# Side-chain replacements in a minibinder against a *Robiginitomaculum* gene transfer agent family protein

The target was a gene transfer agent family protein from *Robiginitomaculum* sp.

Target sequence: MNGYQKGDVAIKIEGRNYRLRLTLGSLAEIEERLDVKGPLALAEKIRSFGAKNRSNSEALTLLECLMCVAGHKGDVSVPHMVRRAKPMDYMPAIATLFEETFS

Starting binder sequence: MRLKEILIRRFSKVAKERLSGHSPKLQRNMIEAFVEELEAAGDNKEKIIEIYEFYIKILERLP

Co-folded model of the target and the binder:
Amino acid sequence: MNGYQKGDVAIKIEGRNYRLRLTLGSLAEIEERLDVKGPLALAEKIRSFGAKNRSNSEALTLLECLMCVAGHKGDVSVPHMVRRAKPMDYMPAIATLFEETFS
Amino acid sequence: MRLKEILIRRFSKVAKERLSGHSPKLQRNMIEAFVEELEAAGDNKEKIIEIYEFYIKILERLP
């Protein structure tokens, strides 16, 4: 797991290890793409996934923005892997990432 | 002086210092989101302080 930083959450997609990372840059990108304003509103939206929110489109956006592209440098298969990965399956890992950062 | 005004000034100073290496747009969006959440909290002082502490944690913890 080269390039791991404290706070990263590991996921496995089709047998390959990837890292989820929350940075100020990725937070800003997520807020723009999901049309949410502020990290508190975003944390609330993250908690809504499952019973209240089953949007694969929003889950895909979150997964794409949080995957550490620099740690997977030049891997052009990542967008395809994400689509195959059923992004809702990774929402617990995304929730863990946010809870560890904000609690 | 009102609590919100004090915390907005304090947060703006911290945000500008912590985000100096980031785009001015990121700085403005962060501050605007903070202000909007404080306004939505109305006169609930406990909530206002919780919002401030949450936003400070973001600036302290995220790379």
């Amino acid at each position: 797991m080269n390039g791991y930083q404290k706070g990263d959450v590991a996921i496995k997609i089709e047998g390959r290890n990837y890292r989820l990372r929350l940075t100020l840059g990725s937070l800003a990108e997520i807020e723009e793409r999901l049309d949410v304003k502020g990290p508190l509103a975003l944390a609330e939206k993250i908690r809504s996934f499952g019973a209240k929110n089953r949007s694969n489109s929003e889950a895909l956006t979150l997964l794409e923005c949080l995957m550490c592209v620099a740690g997977h440098k030049g891997d052009v298969s990542v967008p395809h892997m994400v689509r195959r990965a059923k992004p809702m399956d990774y929402m617990p890992a995304i929730a863990t990432l946010f809870e560890e950062t904000f609690s | 002086m009102r609590l919100k005004e004090i915390l907005i000034r304090r947060f703006s100073k911290v945000a500008k210092e912590r985000l100096s290496g980031h785009s001015p747009k990121l700085q403005r969006n962060m501050i605007e989101a903070f202000v909007e959440e404080l306004e939505a909290a109305g006169d609930n002082k406990e909530k206002i302080i919780e919002i401030y502490e949450f936003y400070i944690k973001i600036l302290e913890r995220l790379p």

All structures, and the effect of every sequence change, were inferred from computational predictions rather than measured.

## Ile58Leu, Arg61Leu and Leu62Phe

With Ile58Leu, Arg61Leu and Leu62Phe, the complex was predicted to be far less stable than that of the parent (the best design so far, here the starting binder). Ile58 had rested against target Pro39 and Phe102, Arg61 had hydrogen-bonded to the backbone of target Thr101 and Ser103, and Leu62 had contacted target Leu22, Thr23, Leu24 and Thr101. The variant could not be placed reliably, so the damaging replacement could not be identified.

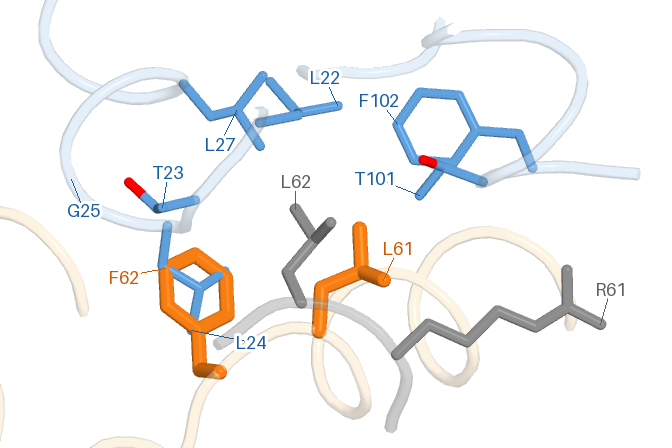
Leu62Phe and Arg61Leu laid onto the parent's pose near target Leu24, Thr101 and Phe102, with old side chains gray, new ones orange and target residues blue. In every panel, a dashed line is a polar contact in that particular model; the description keeps to bonds found in a majority of the models.

## Ile49Arg, Lys57Arg and Arg61Lys

The Ile49Arg, Lys57Arg and Arg61Lys changes helped predicted binding, and this variant became the parent. In the binder's third helix, Lys57 had only grazed target Phe102 and Ser103, whereas Arg57 lay against Thr101. Lys61 also met that threonine, giving up the arginine's backbone hydrogen bonds. Position 49 made no lasting target contact in either form. A closer fit around target Thr101 may have contributed.

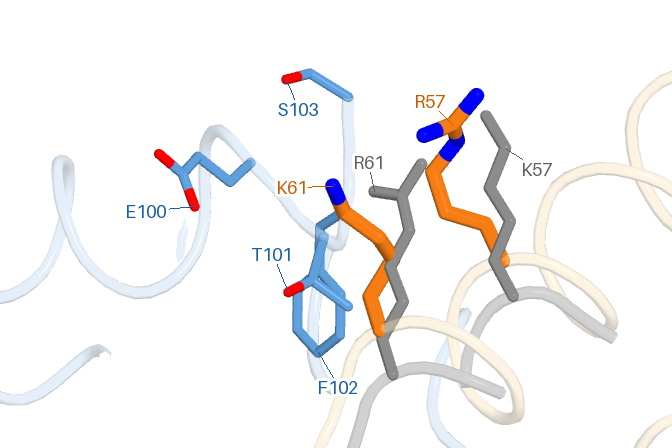
Arg61Lys and Lys57Arg beside target Glu100, Thr101, Phe102 and Ser103.

## Arg18Met, Phe54Val and Ile58Trp

Predicted affinity was severely compromised by Arg18Met, Phe54Val and Ile58Trp, and no dependable pose emerged. Arg18 had only brushed target Leu24, but Phe54 had covered target Pro39, Leu40, Ala43 and Phe102, with Ile58 alongside. Removing one ring while adding a larger one nearby plausibly spoiled the fit to this hydrophobic patch.

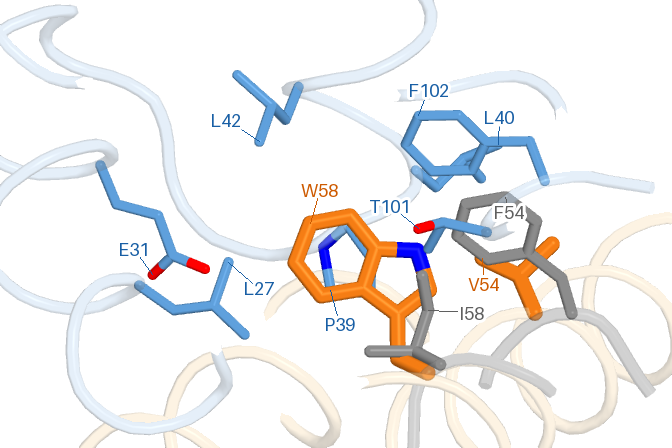
Ile58Trp and Phe54Val near target Pro39, Leu40 and Phe102.

## Ile58Val

Once the binder acquired Ile58Val, the modelled complex was more stable, and the replacement was carried forward. Valine kept isoleucine's contacts with target Pro39 and Phe102, and binder Leu62 now reached Phe102 too. Losing one methylene group while remaining branched and nonpolar may have let the neighbouring residues settle closer.

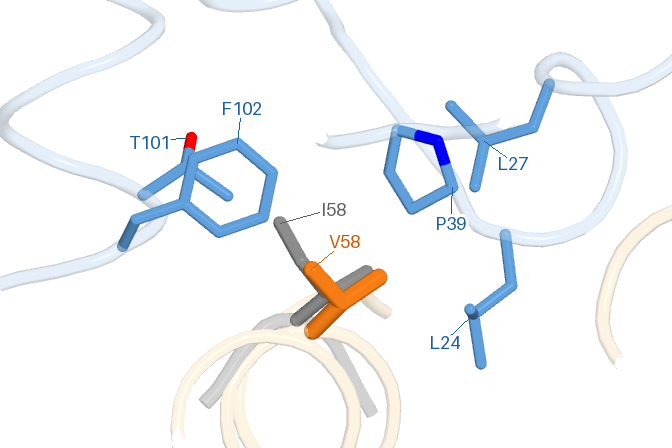
Ile58Val beside target Pro39, Thr101 and Phe102.

## Leu19Tyr, Glu36Tyr and Tyr55Met

Together, Leu19Tyr, Glu36Tyr and Tyr55Met were about neutral for predicted binding, and the parent was retained. Tyr19 still touched target Leu24 and Met55 still covered target Pro39 and Leu40, while position 36 lost a marginal contact with target Lys37. Binder Arg18 and Ile51 gained contacts with Leu24 and Leu40 respectively, but His22 left Leu24 and Leu62 left target Phe102. These exchanges may have cancelled out.

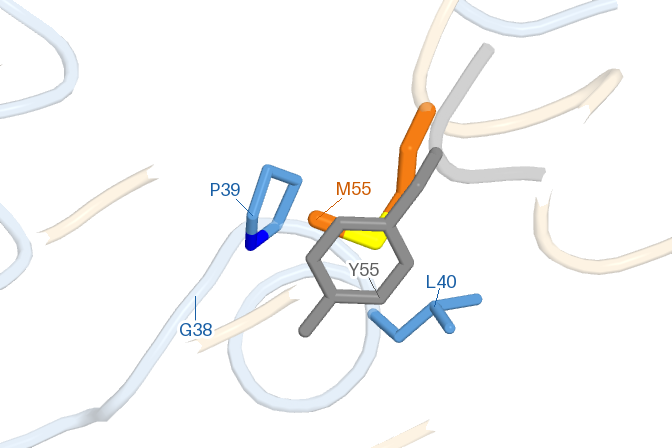
Tyr55Met beside target Gly38, Pro39 and Leu40.

## His22Leu

Computed affinity was compromised by His22Leu, which was set aside. Both side chains at this binder loop position touched target Leu24. Elsewhere, binder Lys61 gained hydrogen bonds to the backbone of target Glu100 and Thr101, and Pro63 reached target Gln5, but Leu62 lost target Leu27. These mixed shifts did not clearly explain the decline.

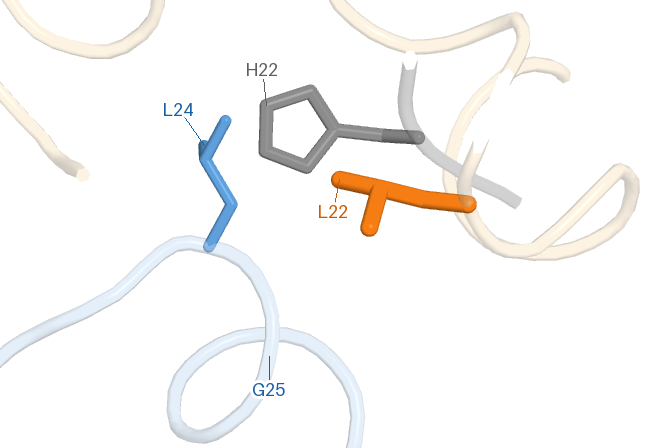
His22Leu beside target Leu24 and Gly25.

## Leu19Val, Leu26Lys and Glu36Tyr

Given Leu19Val, Leu26Lys and Glu36Tyr, the complex was expected to be much less stable. Val19 kept target Leu24, and Tyr36 leaned on target Lys37. Leu26 had skimmed target Leu24, Gly25, Leu27 and Ala28, whereas Lys26 hydrogen-bonded to the Gly25 backbone. Although binder Leu59 gained Leu24, Glu37 and Tyr55 both lost target Leu40, and Leu62 lost target Phe102. The new contacts apparently could not make up for the lost nonpolar packing.

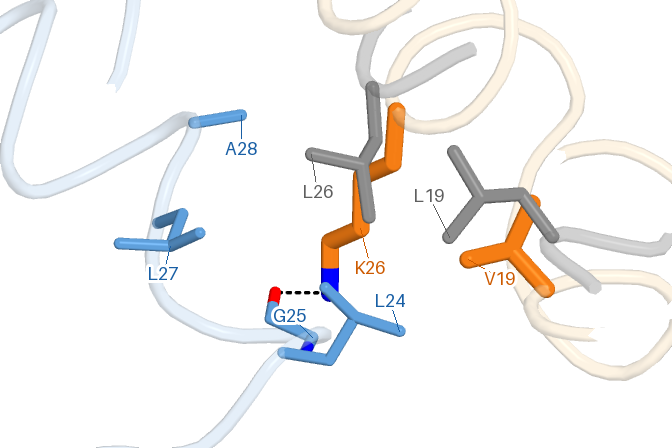
Leu26Lys and Leu19Val near target Leu24, Gly25, Leu27 and Ala28.

## Lys25Glu, Glu36Arg and Pro63Arg

The Lys25Glu, Glu36Arg and Pro63Arg changes hurt predicted binding badly. Reversing the charge at binder position 25 removed a salt bridge to target Glu32, while position 36 remained marginal to target Lys37. The terminal Pro63 had rested on target Thr23 and formed a backbone-to-backbone hydrogen bond with Leu24, but Arg63 scarcely reached either. Proline's constrained backbone may have held the binder's tail in position.

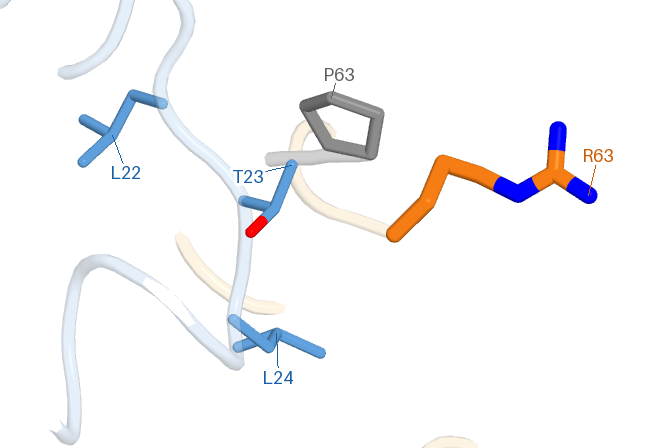
Pro63Arg beside target Leu22, Thr23 and Leu24.

## His22Leu, Leu26Tyr and Met30Thr

Predicted affinity improved with His22Leu, Leu26Tyr and Met30Thr, and this variant became the parent. Binder Leu22 kept the contact with target Leu24. In the second helix, Tyr26 lay against target Ala28 and Glu31, where leucine had made only glancing contacts, while Thr30 gave up methionine's contact with target Pro39. Binder Arg57 and Lys61 gained hydrogen bonds to the backbone of target Ser103 and Glu100 respectively, though Leu62 lost target Leu27 and Phe102. Since His22Leu alone had been unfavorable, the gain presumably depended on one or both companions, perhaps the broad tyrosine ring.

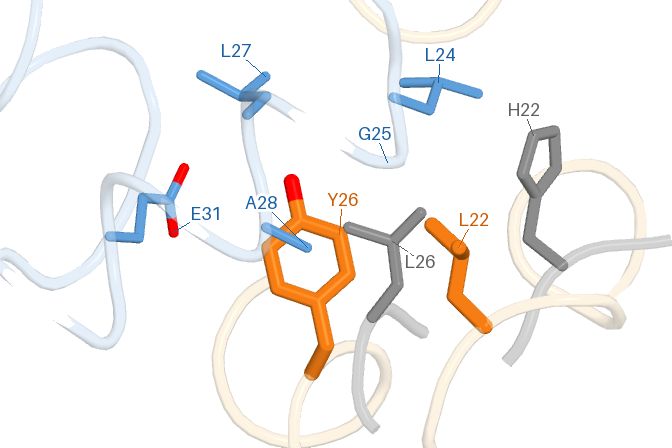
Leu26Tyr and His22Leu near target Leu24, Ala28 and Glu31.

## Ala40Lys

With Ala40Lys in the binder, the modelled complex was about as stable as before, and the parent was kept. Neither side chain at this second-helix position engaged the target consistently, which probably explained the indifference.

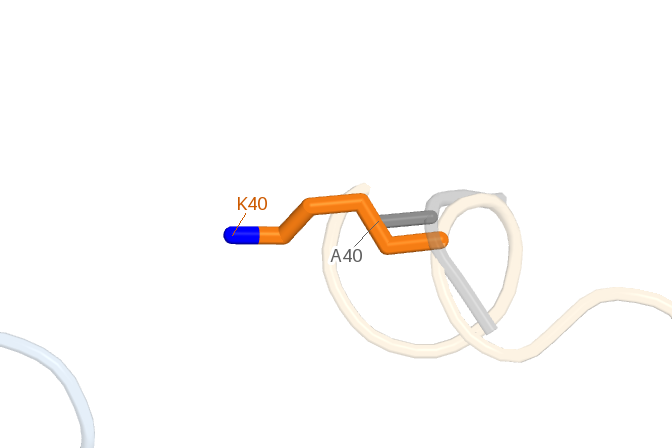
Ala40Lys, with no target residue close enough to be drawn.

## Tyr26Asn, Tyr55Trp and Leu62Met

The Tyr26Asn, Tyr55Trp and Leu62Met changes greatly harmed predicted binding and left the pose uncertain. They disturbed three sites at once: Tyr26 on target Ala28 and Glu31, Tyr55 on target Pro39 and Leu40, and Leu62 between target residues 22–24 and Thr101. A lost ring, added bulk or greater flexibility could each have been responsible.

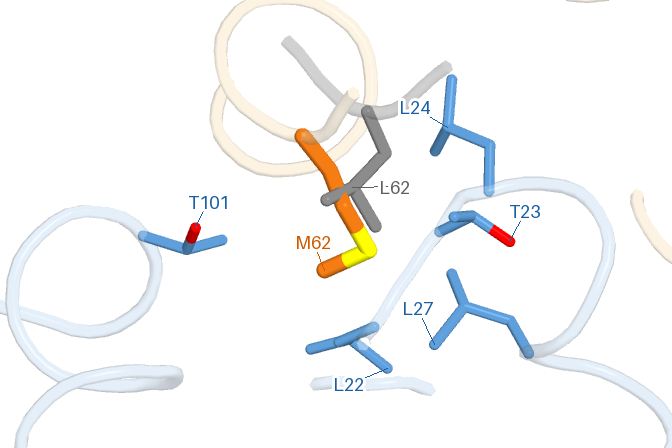
Leu62Met near target Leu22, Thr23, Leu24 and Thr101.

## Tyr26Trp, Ala33Asn and Tyr55Ile

Expected affinity was heavily compromised by Tyr26Trp, Ala33Asn and Tyr55Ile. Trp26 added target Leu27 to tyrosine's contacts, and Asn33 hydrogen-bonded to the backbone of target Lys37, which alanine had simply touched. Ile55 held target Leu40 but lost Pro39. Binder Arg18 and Leu22 gained target Leu24 and Gly25 respectively, while binder Glu32 lost its salt bridge to Lys37 and Lys61 left target Thr101. Poorer coverage of Pro39 may have mattered, since methionine at 55 had preserved it in a neutral variant.

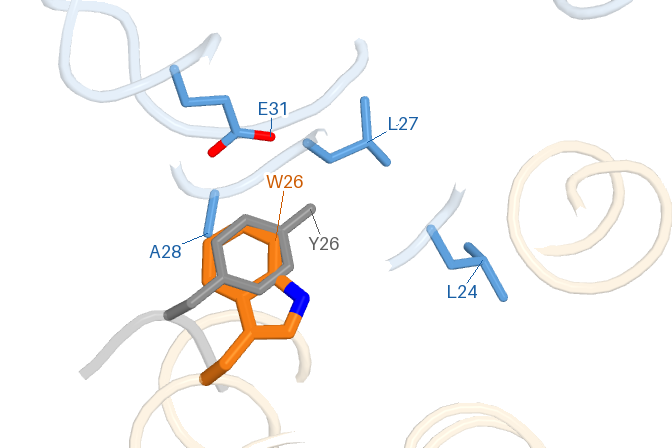
Tyr26Trp beside target Leu27, Ala28 and Glu31.

## Glu37Ile

When the binder acquired Glu37Ile, the complex was predicted to be less stable. Isoleucine touched target Leu40 just as glutamate had, and binder Tyr26 even gained a hydrogen bond to target Glu31. The contacts did not explain the loss, but a more hydrophobic partner for Leu40 was evidently no automatic advantage.

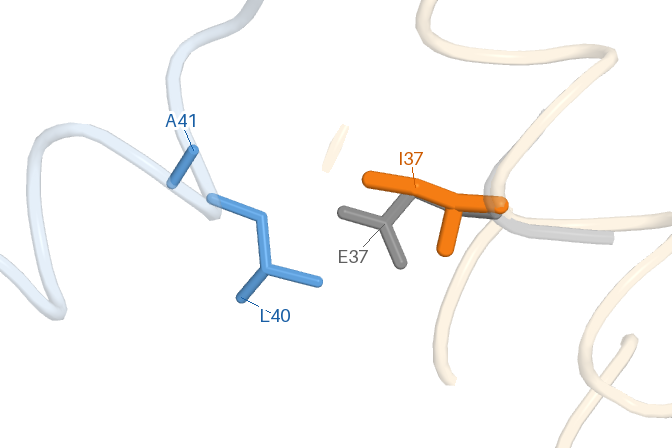
Glu37Ile beside target Leu40 and Ala41.

## Glu17Arg, Gln27Arg and Glu32Lys

The Glu17Arg, Gln27Arg and Glu32Lys changes helped modelled binding, and all three were carried forward. None of the new side chains held a target contact, and the salt bridge from binder Glu32 to target Lys37 disappeared. Instead, binder Arg18 settled against target Leu24, Leu22 reached target Gly25, and Tyr26 hydrogen-bonded to target Glu31. The benefit seemed indirect, perhaps reflecting added positive charge or a small shift in pose, as these contacts had also appeared in poorer variants.

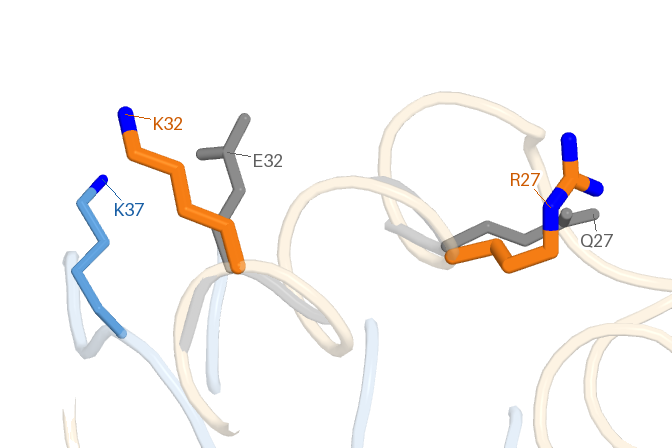
Glu32Lys and Gln27Arg, shown with target Lys37.

## Glu37Ile, Val58Gly and Lys61Phe

Predicted affinity fell sharply with Glu37Ile, Val58Gly and Lys61Phe, and no reliable placement was found. Glu37Ile, opposite target Leu40, had already been unfavorable alone. Glycine removed the side chain that met target Pro39, Thr101 and Phe102, and may have weakened the helix. Phenylalanine's ring could not reproduce the hydrogen bond from Lys61 to the backbone of target Glu100.

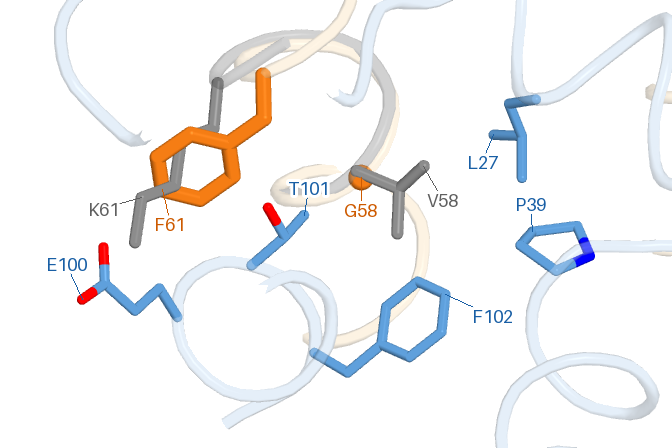
Val58Gly and Lys61Phe laid onto the parent's pose near target Pro39, Glu100, Thr101 and Phe102.

## Tyr26Phe, Phe54Leu and Arg57Lys

Carrying Tyr26Phe, Phe54Leu and Arg57Lys, the binder was expected to form a less stable complex. Phe26 touched target Leu27, Ala28 and Glu31 but lacked the hydroxyl for hydrogen bonding to Glu31. Leu54 retained target Leu40 and Phe102 while losing Pro39 and Ala43. Lys57 kept the hydrogen bond to the backbone of target Ser103 without arginine's accompanying packing. Each conservative replacement thus gave something up, and the costs may have accumulated.

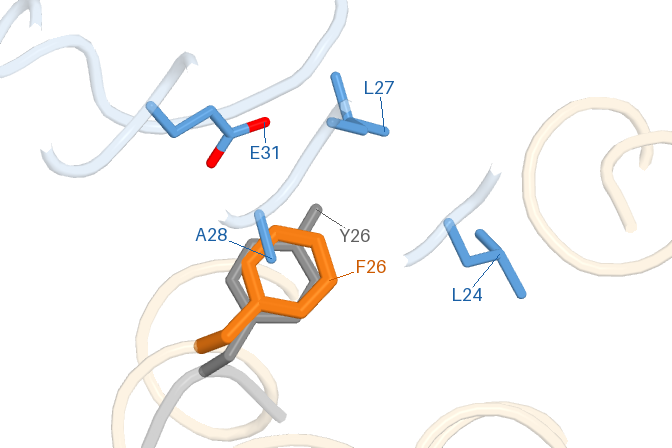
Tyr26Phe beside target Leu27, Ala28 and Glu31.

## Ala33Ser, Tyr55Lys and Arg57Leu

The Ala33Ser, Tyr55Lys and Arg57Leu changes hurt computed binding severely. Position 33 stayed marginal to target Lys37, but Lys55 abandoned target Pro39 and Leu40, and Leu57 lost the hydrogen bond to target Ser103, only grazing Phe102. Binder Glu37, Phe54 and Lys61 also lost their links to target Leu40, Ala43 and Glu100 respectively. A charge facing nonpolar surface and a nonpolar group facing exposed backbone were both plausible mismatches.

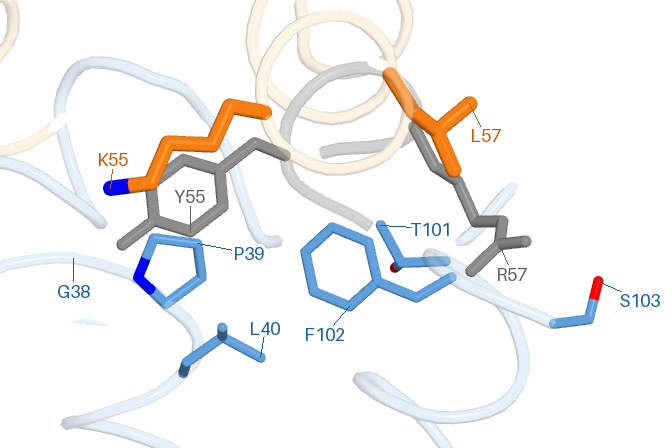
Arg57Leu and Tyr55Lys near target Pro39, Leu40, Phe102 and Ser103.

## Glu37Asp, Leu62Tyr and Pro63Leu

Predicted affinity was compromised by Glu37Asp, Leu62Tyr and Pro63Leu, so the parent stood. Asp37 still touched target Leu40, and Tyr62 kept leucine's contacts with target Leu22, Thr23, Leu24 and Thr101. Leu63, however, lost proline's packing against Thr23 and its backbone hydrogen bond to Leu24, and binder Phe54 slipped from target Ala43. As with arginine at 63, a loosened tail was a possible cause.

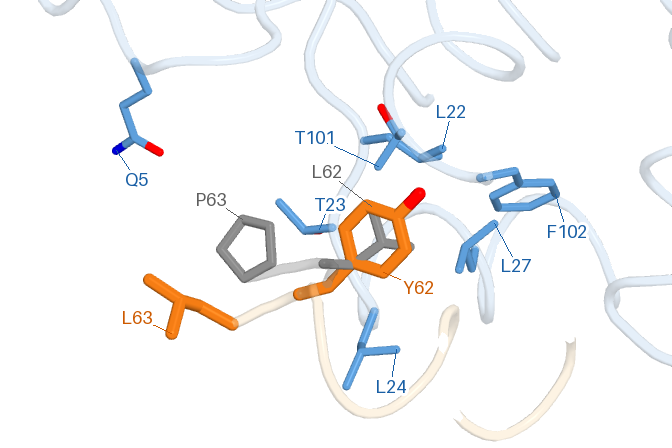
Leu62Tyr and Pro63Leu near target Thr23, Leu24 and Thr101.

## The final design and the target's preferences

The best design combined Glu17Arg, His22Leu, Leu26Tyr, Gln27Arg, Met30Thr, Glu32Lys, Ile49Arg, Lys57Arg, Ile58Val and Arg61Lys. Its interface was modelled with confidence, and it was predicted to bind far better than the starting binder.

Final sequence: MRLKEILIRRFSKVAKRRLSGLSPKYRRNTIKAFVEELEAAGDNKEKIREIYEFYIRVLEKLP

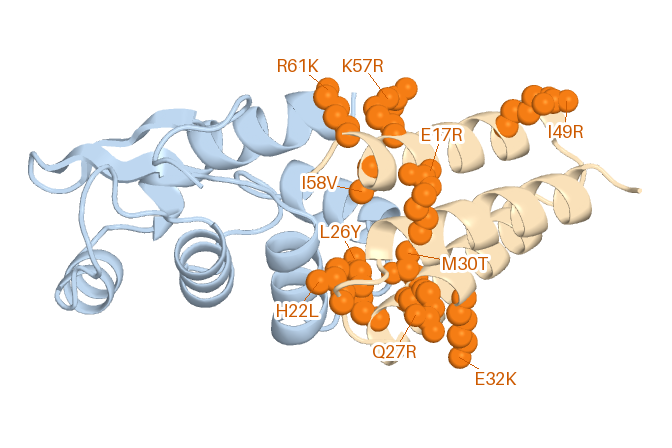
The final complex, with the target pale blue, the binder pale orange and side chains that differ from the start as orange spheres.

The predictions favored closely fitted nonpolar side chains over target Pro39, Leu40, Ala43 and Phe102: a phenylalanine at binder position 54, tyrosine or possibly methionine at 55, and a compact valine at 58, the only gain traced to a single replacement. Around target Leu24, they favored binder Arg18, Leu19 and, in the right context, Leu22, together with a Leu62–Pro63 tail that supplied packing and a backbone hydrogen bond. Binder Tyr26 offered target Ala28 and Glu31 both a ring and a hydroxyl, while the long hydrogen-bond donors Arg57 and Lys61 suited the backbone of target residues 100–103. Glutamate was preferred to isoleucine at binder position 37, and the salt bridge to target Lys37 appeared dispensable.

On evidence mostly from combined replacements, the predictions argued against shrinking binder Phe54, placing tryptophan or glycine at 58, introducing charge at 55, making 57 or 61 hydrophobic, reversing the charge of Lys25, or replacing the terminal proline.